A nanobody against a bacterial plasmid stabilization protein

The nanobody covered a surface of this plasmid stabilization system protein formed by its N-terminal strand and the helices that follow, where hydrophobic side chains lay among charged ones. All structures and binding outcomes here were computed, and none was measured.

Target: MYRIVFHKLVEEDLKKIDKSDVEKIFKTIEKKLMIDPISFGKPLIGELKGCRRLRIGIYRVVYRFDGEKVLVFILKIGFRRNSEVYMEAAKRINLPKVMC

Starting binder: EVQLVESGGGLVQPGGSLRLSCAASGFTSNLDIAAWFRQAPGKEREGVSGITLFLGTTYYADSVKGRFTISSDNAKNTVYLQMNSLRPEDTAVYYCARGNPYVKDWDKPEKYDYWGKGTLVTVSS

Folding the sequences together gives this model.
């Protein structure tokens, strides 16, 4: 199983989301991304090349993974609206020092 | 810098109680798992209790269920372990740890990135 690591700003993302939905998001990450981050997410392009996204109801999870380290890194969790979640995730790729 | 500092250990009689505290500093989020581990002389380090800091979901080793309670105060960046009905076999150095939010491995010490130095709990007459 893959180990999940959250970007430090993901806590701020989740504060905007009702706790029952946060629980669903965490259970879905556990059920899907911890098992098979390749099959369950869709690859992204452009500035987010090398990242993937997982759709969970009205939410999107932007992540990347490392198969050798068996690690999934969650960059952003947000509402699925236009490109907002992807624009914010792109800003986070350049801040590796802010990982938990 | 990241730091975990345990406190509250000591000598207590069987059937007594202690409350351990783990003060955290330098952490930038509460999306990880905090856990208590213990190690008695000559034994492997074993998981005692864990908590998901954001959601508050708790986990316990079978040997401590019903006697120990883990809790957190995220505003104070502190995790607690209330230990009741203590037994001589609870004697150990207790360690606070923080790391991966992978809840199925809450009791795996190799999955935790940060550790305190430990606090000694002795349960003896």
């Amino acid at each position: 199983m893959y180990r999940i690591v959250f970007h430090k700003l993901v806590e701020e993302d989740l504060k905007k989301i009702d706790k029952s939905d946060v629980e669903k998001i965490f259970k879905t990450i556990e059920k899907k991304l911890m098992i098979d981050p390749i099959s369950f997410g869709k690859p992204l392009i452009g500035e987010l090349k090398g990242c993937r996204r997982l759709r969970i109801g009205i939410y999107r999870v932007v992540y990347r993974f490392d198969g050798e380290k068996v690690l999934v890194f969650i960059l952003k969790i947000g509402f699925r609206r236009n490109s907002e979640v992807y624009m914010e995730a792109a800003k986070r790729i350049n801040l590796p020092k802010v990982m938990c | 810098e990241v730091q975990l500092v345990e406190s509250g250990g000591g000598l207590v009689q069987p059937g007594g109680s202690l409350r351990l505290s783990c003060a955290a500093s330098g952490f930038t989020s509460n999306l990880d798992i905090a856990a208590w581990f213990r190690q008695a002389p000559g034994k492997e380090r074993e998981g005692v209790s864990g908590i998901t800091l954001f959601l508050g979901t708790t986990y316990y080793a079978d040997s401590v269920k019903g006697r120990f309670t883990i809790s957190s105060d995220n505003a104070k960046n502190t995790v607690y372990l209330q230990m009741n009905s203590l037994r001589p076999e609870d004697t150990a150095v207790y360690y606070c740890a923080r790391g991966n939010p992978y809840v199925k491995d809450w009791d795996k010490p190799e999955k935790y990135d940060y550790w305190g130095k430990g606090t000694l709990v002795t349960v003896s007459s």

In the starting model, with each chain numbered sequentially, binder Leu31 in CDR1 lay against target Phe6, Val10, Glu11 and Leu14. Binder Phe54 and Leu55 in CDR2 rested on the helices, while CDR3 met the strand.

Trial 1. G99S/P101G greatly improved predicted binding and became the parent, the design on which further swaps were made. Binder Pro101 had rested on target Phe6, whereas glycine only grazed Ile4. Binder Tyr102 now met Phe6 and formed a backbone-to-backbone hydrogen bond with Ile4, while binder Asn100 traded its bond to Ile4 for one to target Arg3. Removing proline may have freed CDR3 to settle along the strand, though Ser99, without a steady contact, could also have contributed.

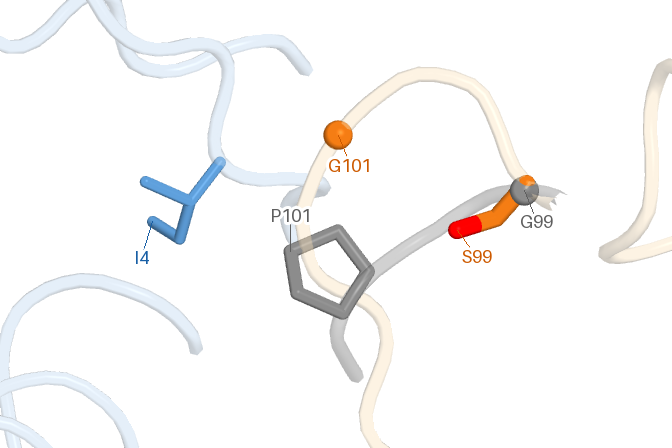
P101G/G99S near target Ile4, with the old binder laid onto the new pose, old side chains gray, new ones orange and target residues blue. Here and below, any dashes link polar atoms that lie close in one sampled model; the description keeps to bonds found in a majority of the models.

Trial 2. K104H/D113Q was predicted to be very harmful. In CDR3, His104 kept lysine's contact with target Met1 but lost its salt bridge to Glu30, and Gln113 lost aspartate's bridge to target Arg3. Giving up both charge pairs probably explained the decline.

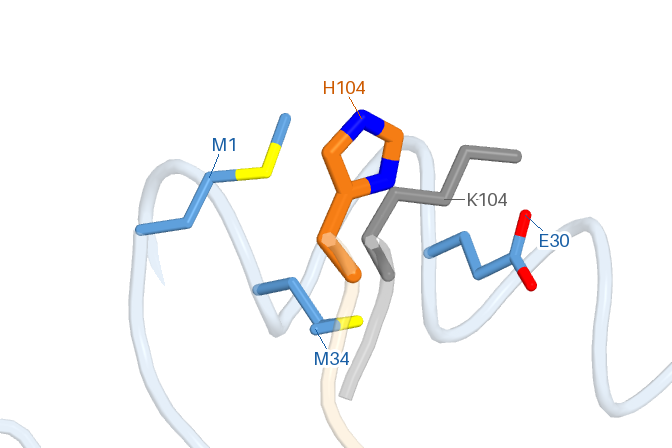
K104H beside target Met1, Glu30 and Met34.

Trial 3. The predicted effect of N30Y/L55N/V103E was strongly negative. In the parent, binder Asn30 made a backbone hydrogen bond with target Glu11, Leu55 covered target Val22, Glu23 and Phe26, and Val103 touched target Arg3. The variant could not be placed reliably, but asparagine plausibly suited the nonpolar patch less than leucine.

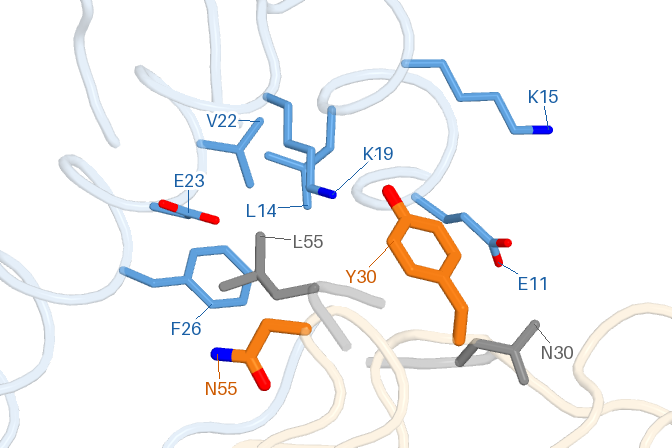
L55N/N30Y with target Glu11, Val22, Glu23 and Phe26.

Trial 4. S29Y/F54L sharply reduced predicted binding. Binder Ser29 had only brushed target Glu11, while Phe54 had nestled against target Glu11, Leu14, Lys15 and Val22. No dependable complex emerged, leaving both the lost ring in CDR2 and the added bulk in CDR1 as possible causes.

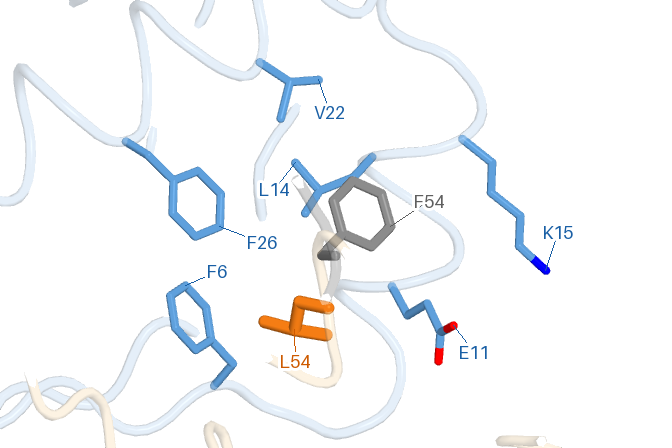
F54L among target Glu11, Leu14, Lys15 and Val22.

Trial 5. With L55F/E110P, predicted binding was much reduced. Binder Phe55 still met target Val22 and Phe26 but lacked leucine's contact with Glu23 and backbone hydrogen bond to Lys19. Binder position 110 skimmed target Arg3 as before, yet the Lys104 salt bridge to target Glu30 disappeared, so proline may have reshaped CDR3.

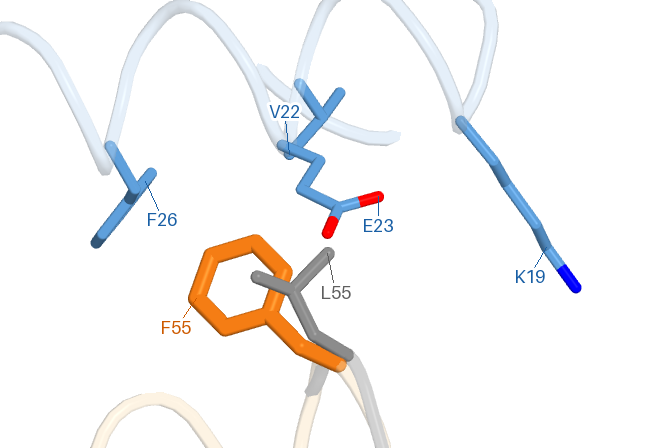
L55F beside target Lys19, Val22, Glu23 and Phe26.

Trial 6. L31H/V103W had a large negative predicted effect, and the binder's placement became uncertain. Histidine brought a polar ring to the site where leucine had met target Phe6, Val10 and Leu14, a likely mismatch. Tryptophan also added considerable bulk where valine had touched target Arg3.

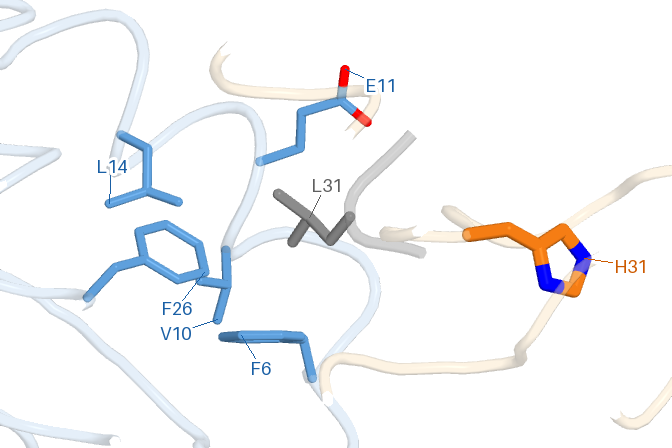
L31H laid onto the parent's pose, with target Phe6, Val10, Glu11 and Leu14.

Trial 7. L31G/Y102L was predicted to do substantial harm. Binder Gly31 retained only a faint touch on target Phe6. Binder Leu102 preserved the backbone pairing with target Ile4 and packed against Phe6 and Phe26, but lost tyrosine's hydrogen bond to Glu30 and contact with Met34. The missing hydrophobic bulk and hydroxyl could both have mattered.

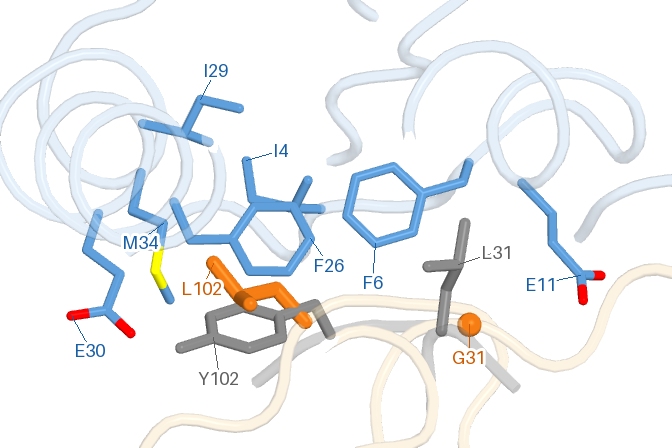
Y102L/L31G with target Ile4, Phe6, Phe26, Glu30 and Met34.

Trial 8. D32N/I33A/N100L improved predicted binding and became the new parent. Binder Leu100 exchanged a backbone hydrogen bond to target Arg3 for light contact with target Arg3, Met99 and Cys100. Binder Asn32 grazed that cysteine, and position 33 still had no steady contact. Elsewhere, binder Asn30 gained a hydrogen bond to target Glu11 and Tyr102 gained packing against target Ile4, although Lys104 lost its salt bridge. Subtle resettling of the loops may have outweighed the losses.

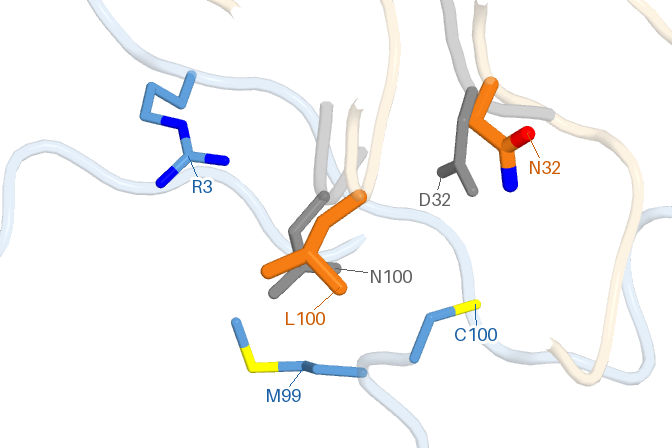
N100L/D32N near target Arg3, Met99 and Cys100.

Trial 9. Predicted binding fell steeply with T28W/F54A, and no reliable arrangement was found. Alanine presumably could not fill the space binder Phe54 had occupied against target Leu14 and Val22. Binder Thr28 had only skimmed target Lys8, Val98 and Cys100, but tryptophan might have crowded that edge.

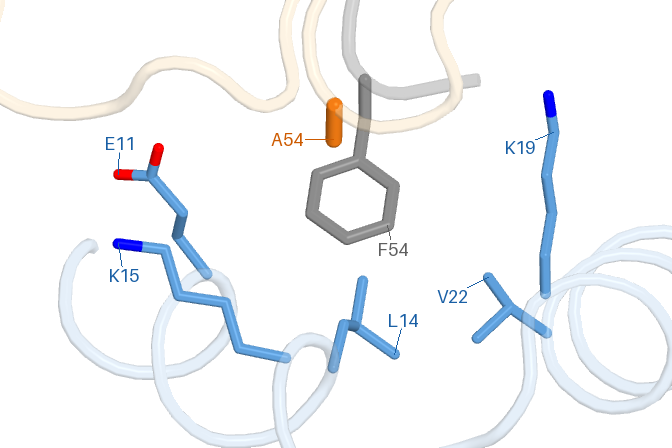
F54A among target Glu11, Leu14, Lys15 and Val22.

Trial 10. For L31K/G101K/Y102N, the predicted effect was strongly negative. The swaps put charge at binder sites facing target Leu14 and Val5, and removed the tyrosine ring from target Phe6, Phe26 and Met34. Such polarity probably suited these hydrophobic residues poorly, though the model was too uncertain to show new contacts.

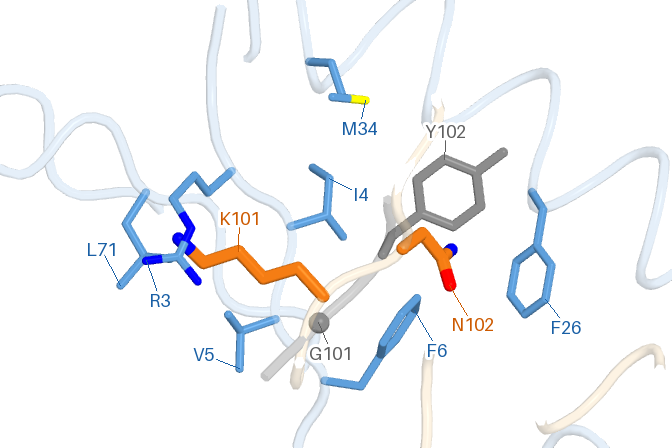
Y102N/G101K laid onto the parent's pose, with target Ile4, Val5, Phe6 and Phe26.

Trial 11. V103T/D107N greatly reduced predicted binding. Neither CDR3 position had a steady contact in the parent, and Thr103 merely brushed target Met34. Farther away, binder Phe54 lost target Lys15 and binder Leu55 lost target Val22. The local contacts did not explain so large a change.

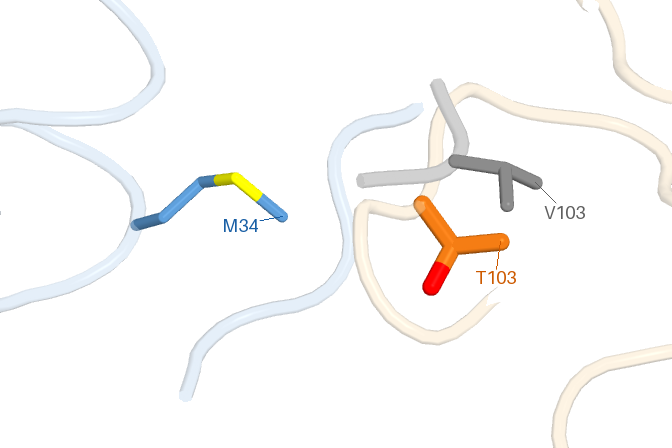
V103T near target Met34.

Trial 12. L55G/Y102L was predicted to be highly detrimental, leaving no trustworthy model of the complex. Glycine removed the binder side chain that had spanned target Lys19, Val22, Glu23 and Phe26, and leucine had no hydroxyl to offer target Glu30. Both loops may have lost their hold.

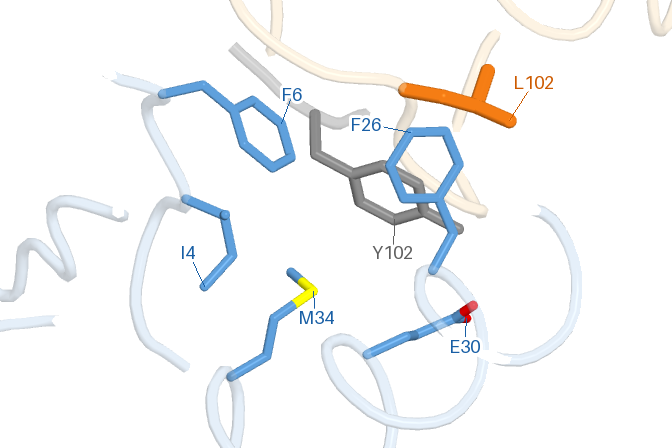
Y102L laid onto the parent's pose, with target Ile4, Phe6, Phe26, Glu30 and Met34.

Trial 13. L55F/G101P had a strongly negative predicted effect. Binder Phe55 kept target Val22 and Phe26 but lost Lys19 and Glu23, while the restored proline lay against target Arg3 and Val5. The binder shifted, gaining hydrogen bonds to Arg3 as its Leu31 left target Val10 and Leu14. The new bonds apparently did not repay the lost packing.

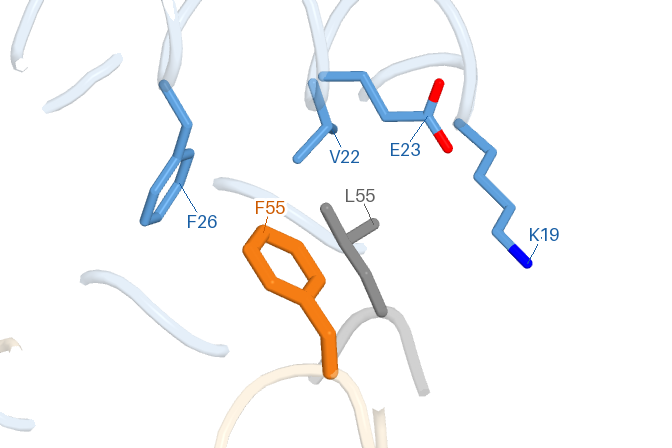
L55F with target Lys19, Val22, Glu23 and Phe26.

Trial 14. After L31Y/L55W/Y102L, predicted binding was far lower. Large aromatics replaced the binder leucines facing target Leu14 and Val22, while the ring facing target Phe6 was removed. The complex was uncertain, but the result suggested that shape mattered as well as hydrophobicity.

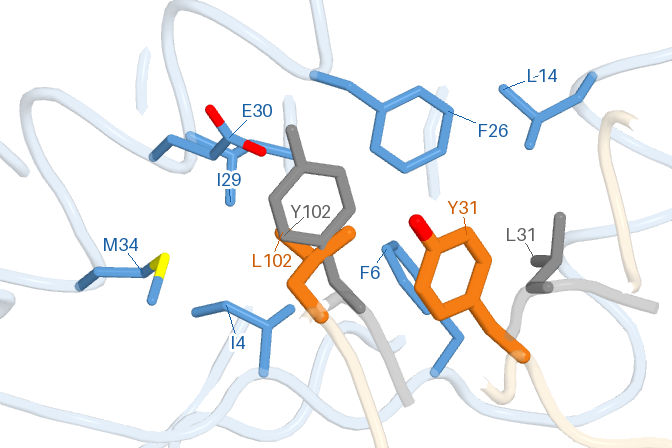
Y102L/L31Y among target Ile4, Phe6, Leu14 and Phe26.

Trial 15. S29K/L55R/Y102H was predicted to be very harmful, and the binder found no convincing position. Arginine in place of binder Leu55 may have been repelled by target Lys19, as may the new lysine by target Lys8. Histidine was also probably too short to reproduce tyrosine's bond to target Glu30.

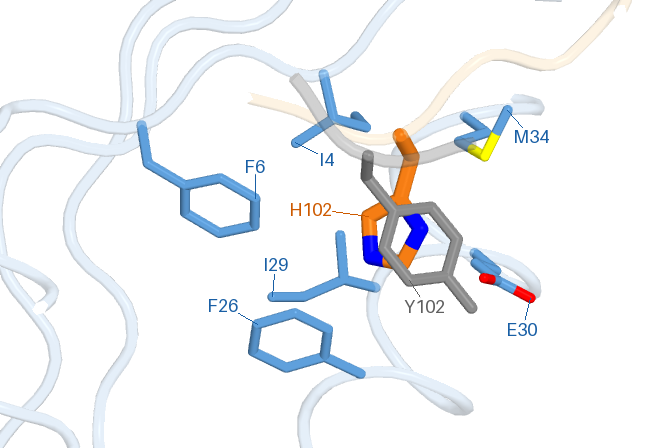
Y102H beside target Phe6, Phe26, Glu30 and Met34.

Trial 16. L55Q/K104N reduced predicted binding by a wide margin. Glutamine made the binder more polar opposite target Val22 and Phe26, and asparagine removed the positive charge beside target Glu30. Either could have been responsible, and the new contacts could not be assigned reliably.

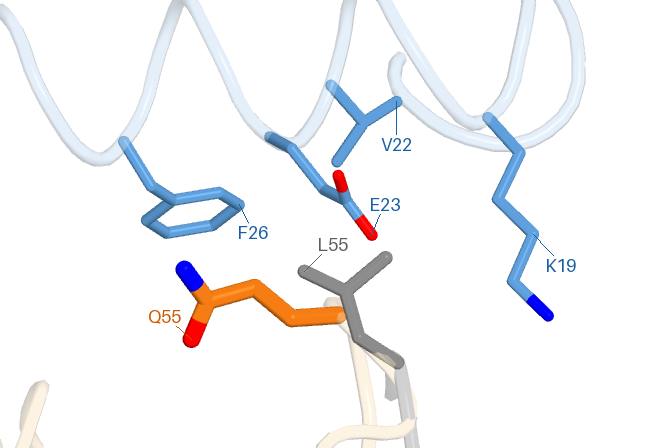
L55Q near target Lys19, Val22, Glu23 and Phe26.

Trial 17. The predicted effect of L55A/L100F/G101E was large and negative, with no dependable binding geometry. Alanine offered the target helix less surface than leucine. In CDR3, phenylalanine added bulk near target Arg3, and glutamate replaced a flexible glycine beside target Ile4 and Val5, possibly disturbing the strand pairing.

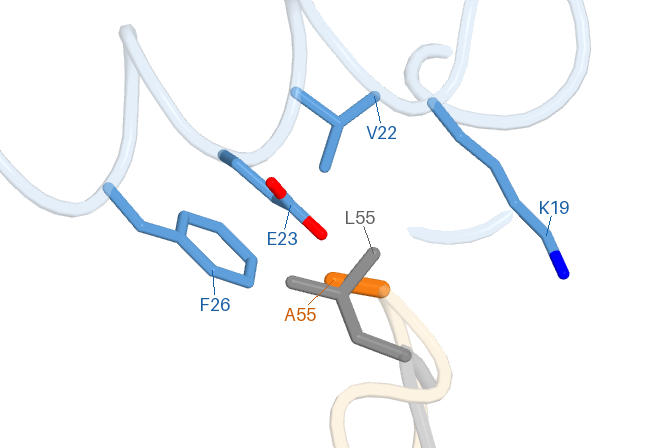
L55A beside target Lys19, Val22, Glu23 and Phe26.

Trial 18. L31M/Y114L reduced predicted binding. Binder Met31 kept leucine's partners, target Phe6, Val10, Glu11 and Leu14, and also reached Phe26. Binder position 114 had no steady contact before or after. The contacts did not account for the decline, which might have reflected methionine's flexibility or altered support for CDR3.

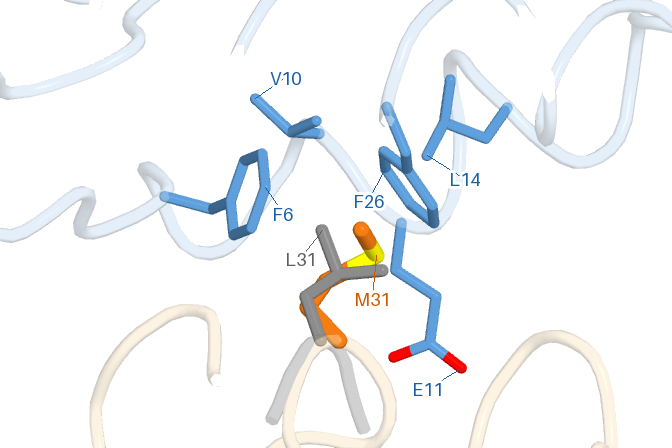
L31M among target Phe6, Val10, Glu11, Leu14 and Phe26.

Trial 19. S29P/N30R/F54L was predicted to be severely harmful. Binder Pro29 lost serine's light contacts, and Arg30 leaned on target Lys8 instead of hydrogen bonding to Glu11. Binder Leu54 reached target Phe6 and Phe26 but left Lys15 and Val22, while binder Leu31 lost target Phe6 and Leu14. CDR1 seemed to have been partly unseated.

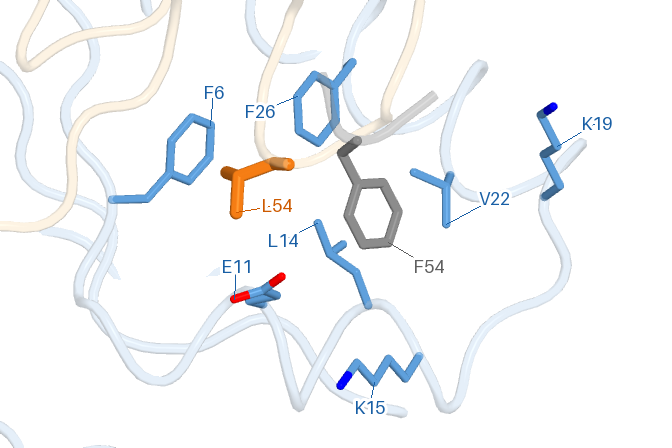
F54L with target Phe6, Leu14, Lys15, Val22 and Phe26.

The best design overall came from trial 8 and carried G99S/P101G together with D32N/I33A/N100L. Its interface was modelled with confidence, and its predicted binding was far better than that of the starting binder.

Final binder: EVQLVESGGGLVQPGGSLRLSCAASGFTSNLNAAAWFRQAPGKEREGVSGITLFLGTTYYADSVKGRFTISSDNAKNTVYLQMNSLRPEDTAVYYCARSLGYVKDWDKPEKYDYWGKGTLVTVSS

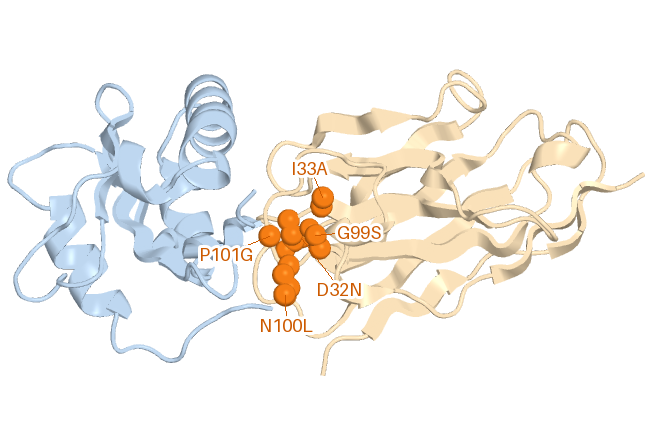
The final complex, with the target pale blue, the binder pale orange and side chains that differ from the start as orange spheres.

Every trial combined swaps, so preferences at single positions remained inferences. The predictions favored closely fitting hydrophobic binder residues: Leu31 against target Phe6, Val10 and Leu14, Phe54 against target Leu14, Lys15 and Val22, and Leu55 against target Val22 and Phe26. In CDR3 they favored a flexible Gly101 followed by Tyr102, whose backbone paired with target Ile4 while its side chain covered Phe6, Phe26 and Met34 and hydrogen bonded to Glu30. Around this core they favored polar partners, with binder Asn30 at target Glu11, binder Lys104 at target Glu30 and binder Asp113 at target Arg3. They disfavored designs with polar, charged, tiny or aromatic replacements for Leu31 or Leu55, smaller residues at 54 or 102, proline at 101, or the loss of both charges at 104 and 113.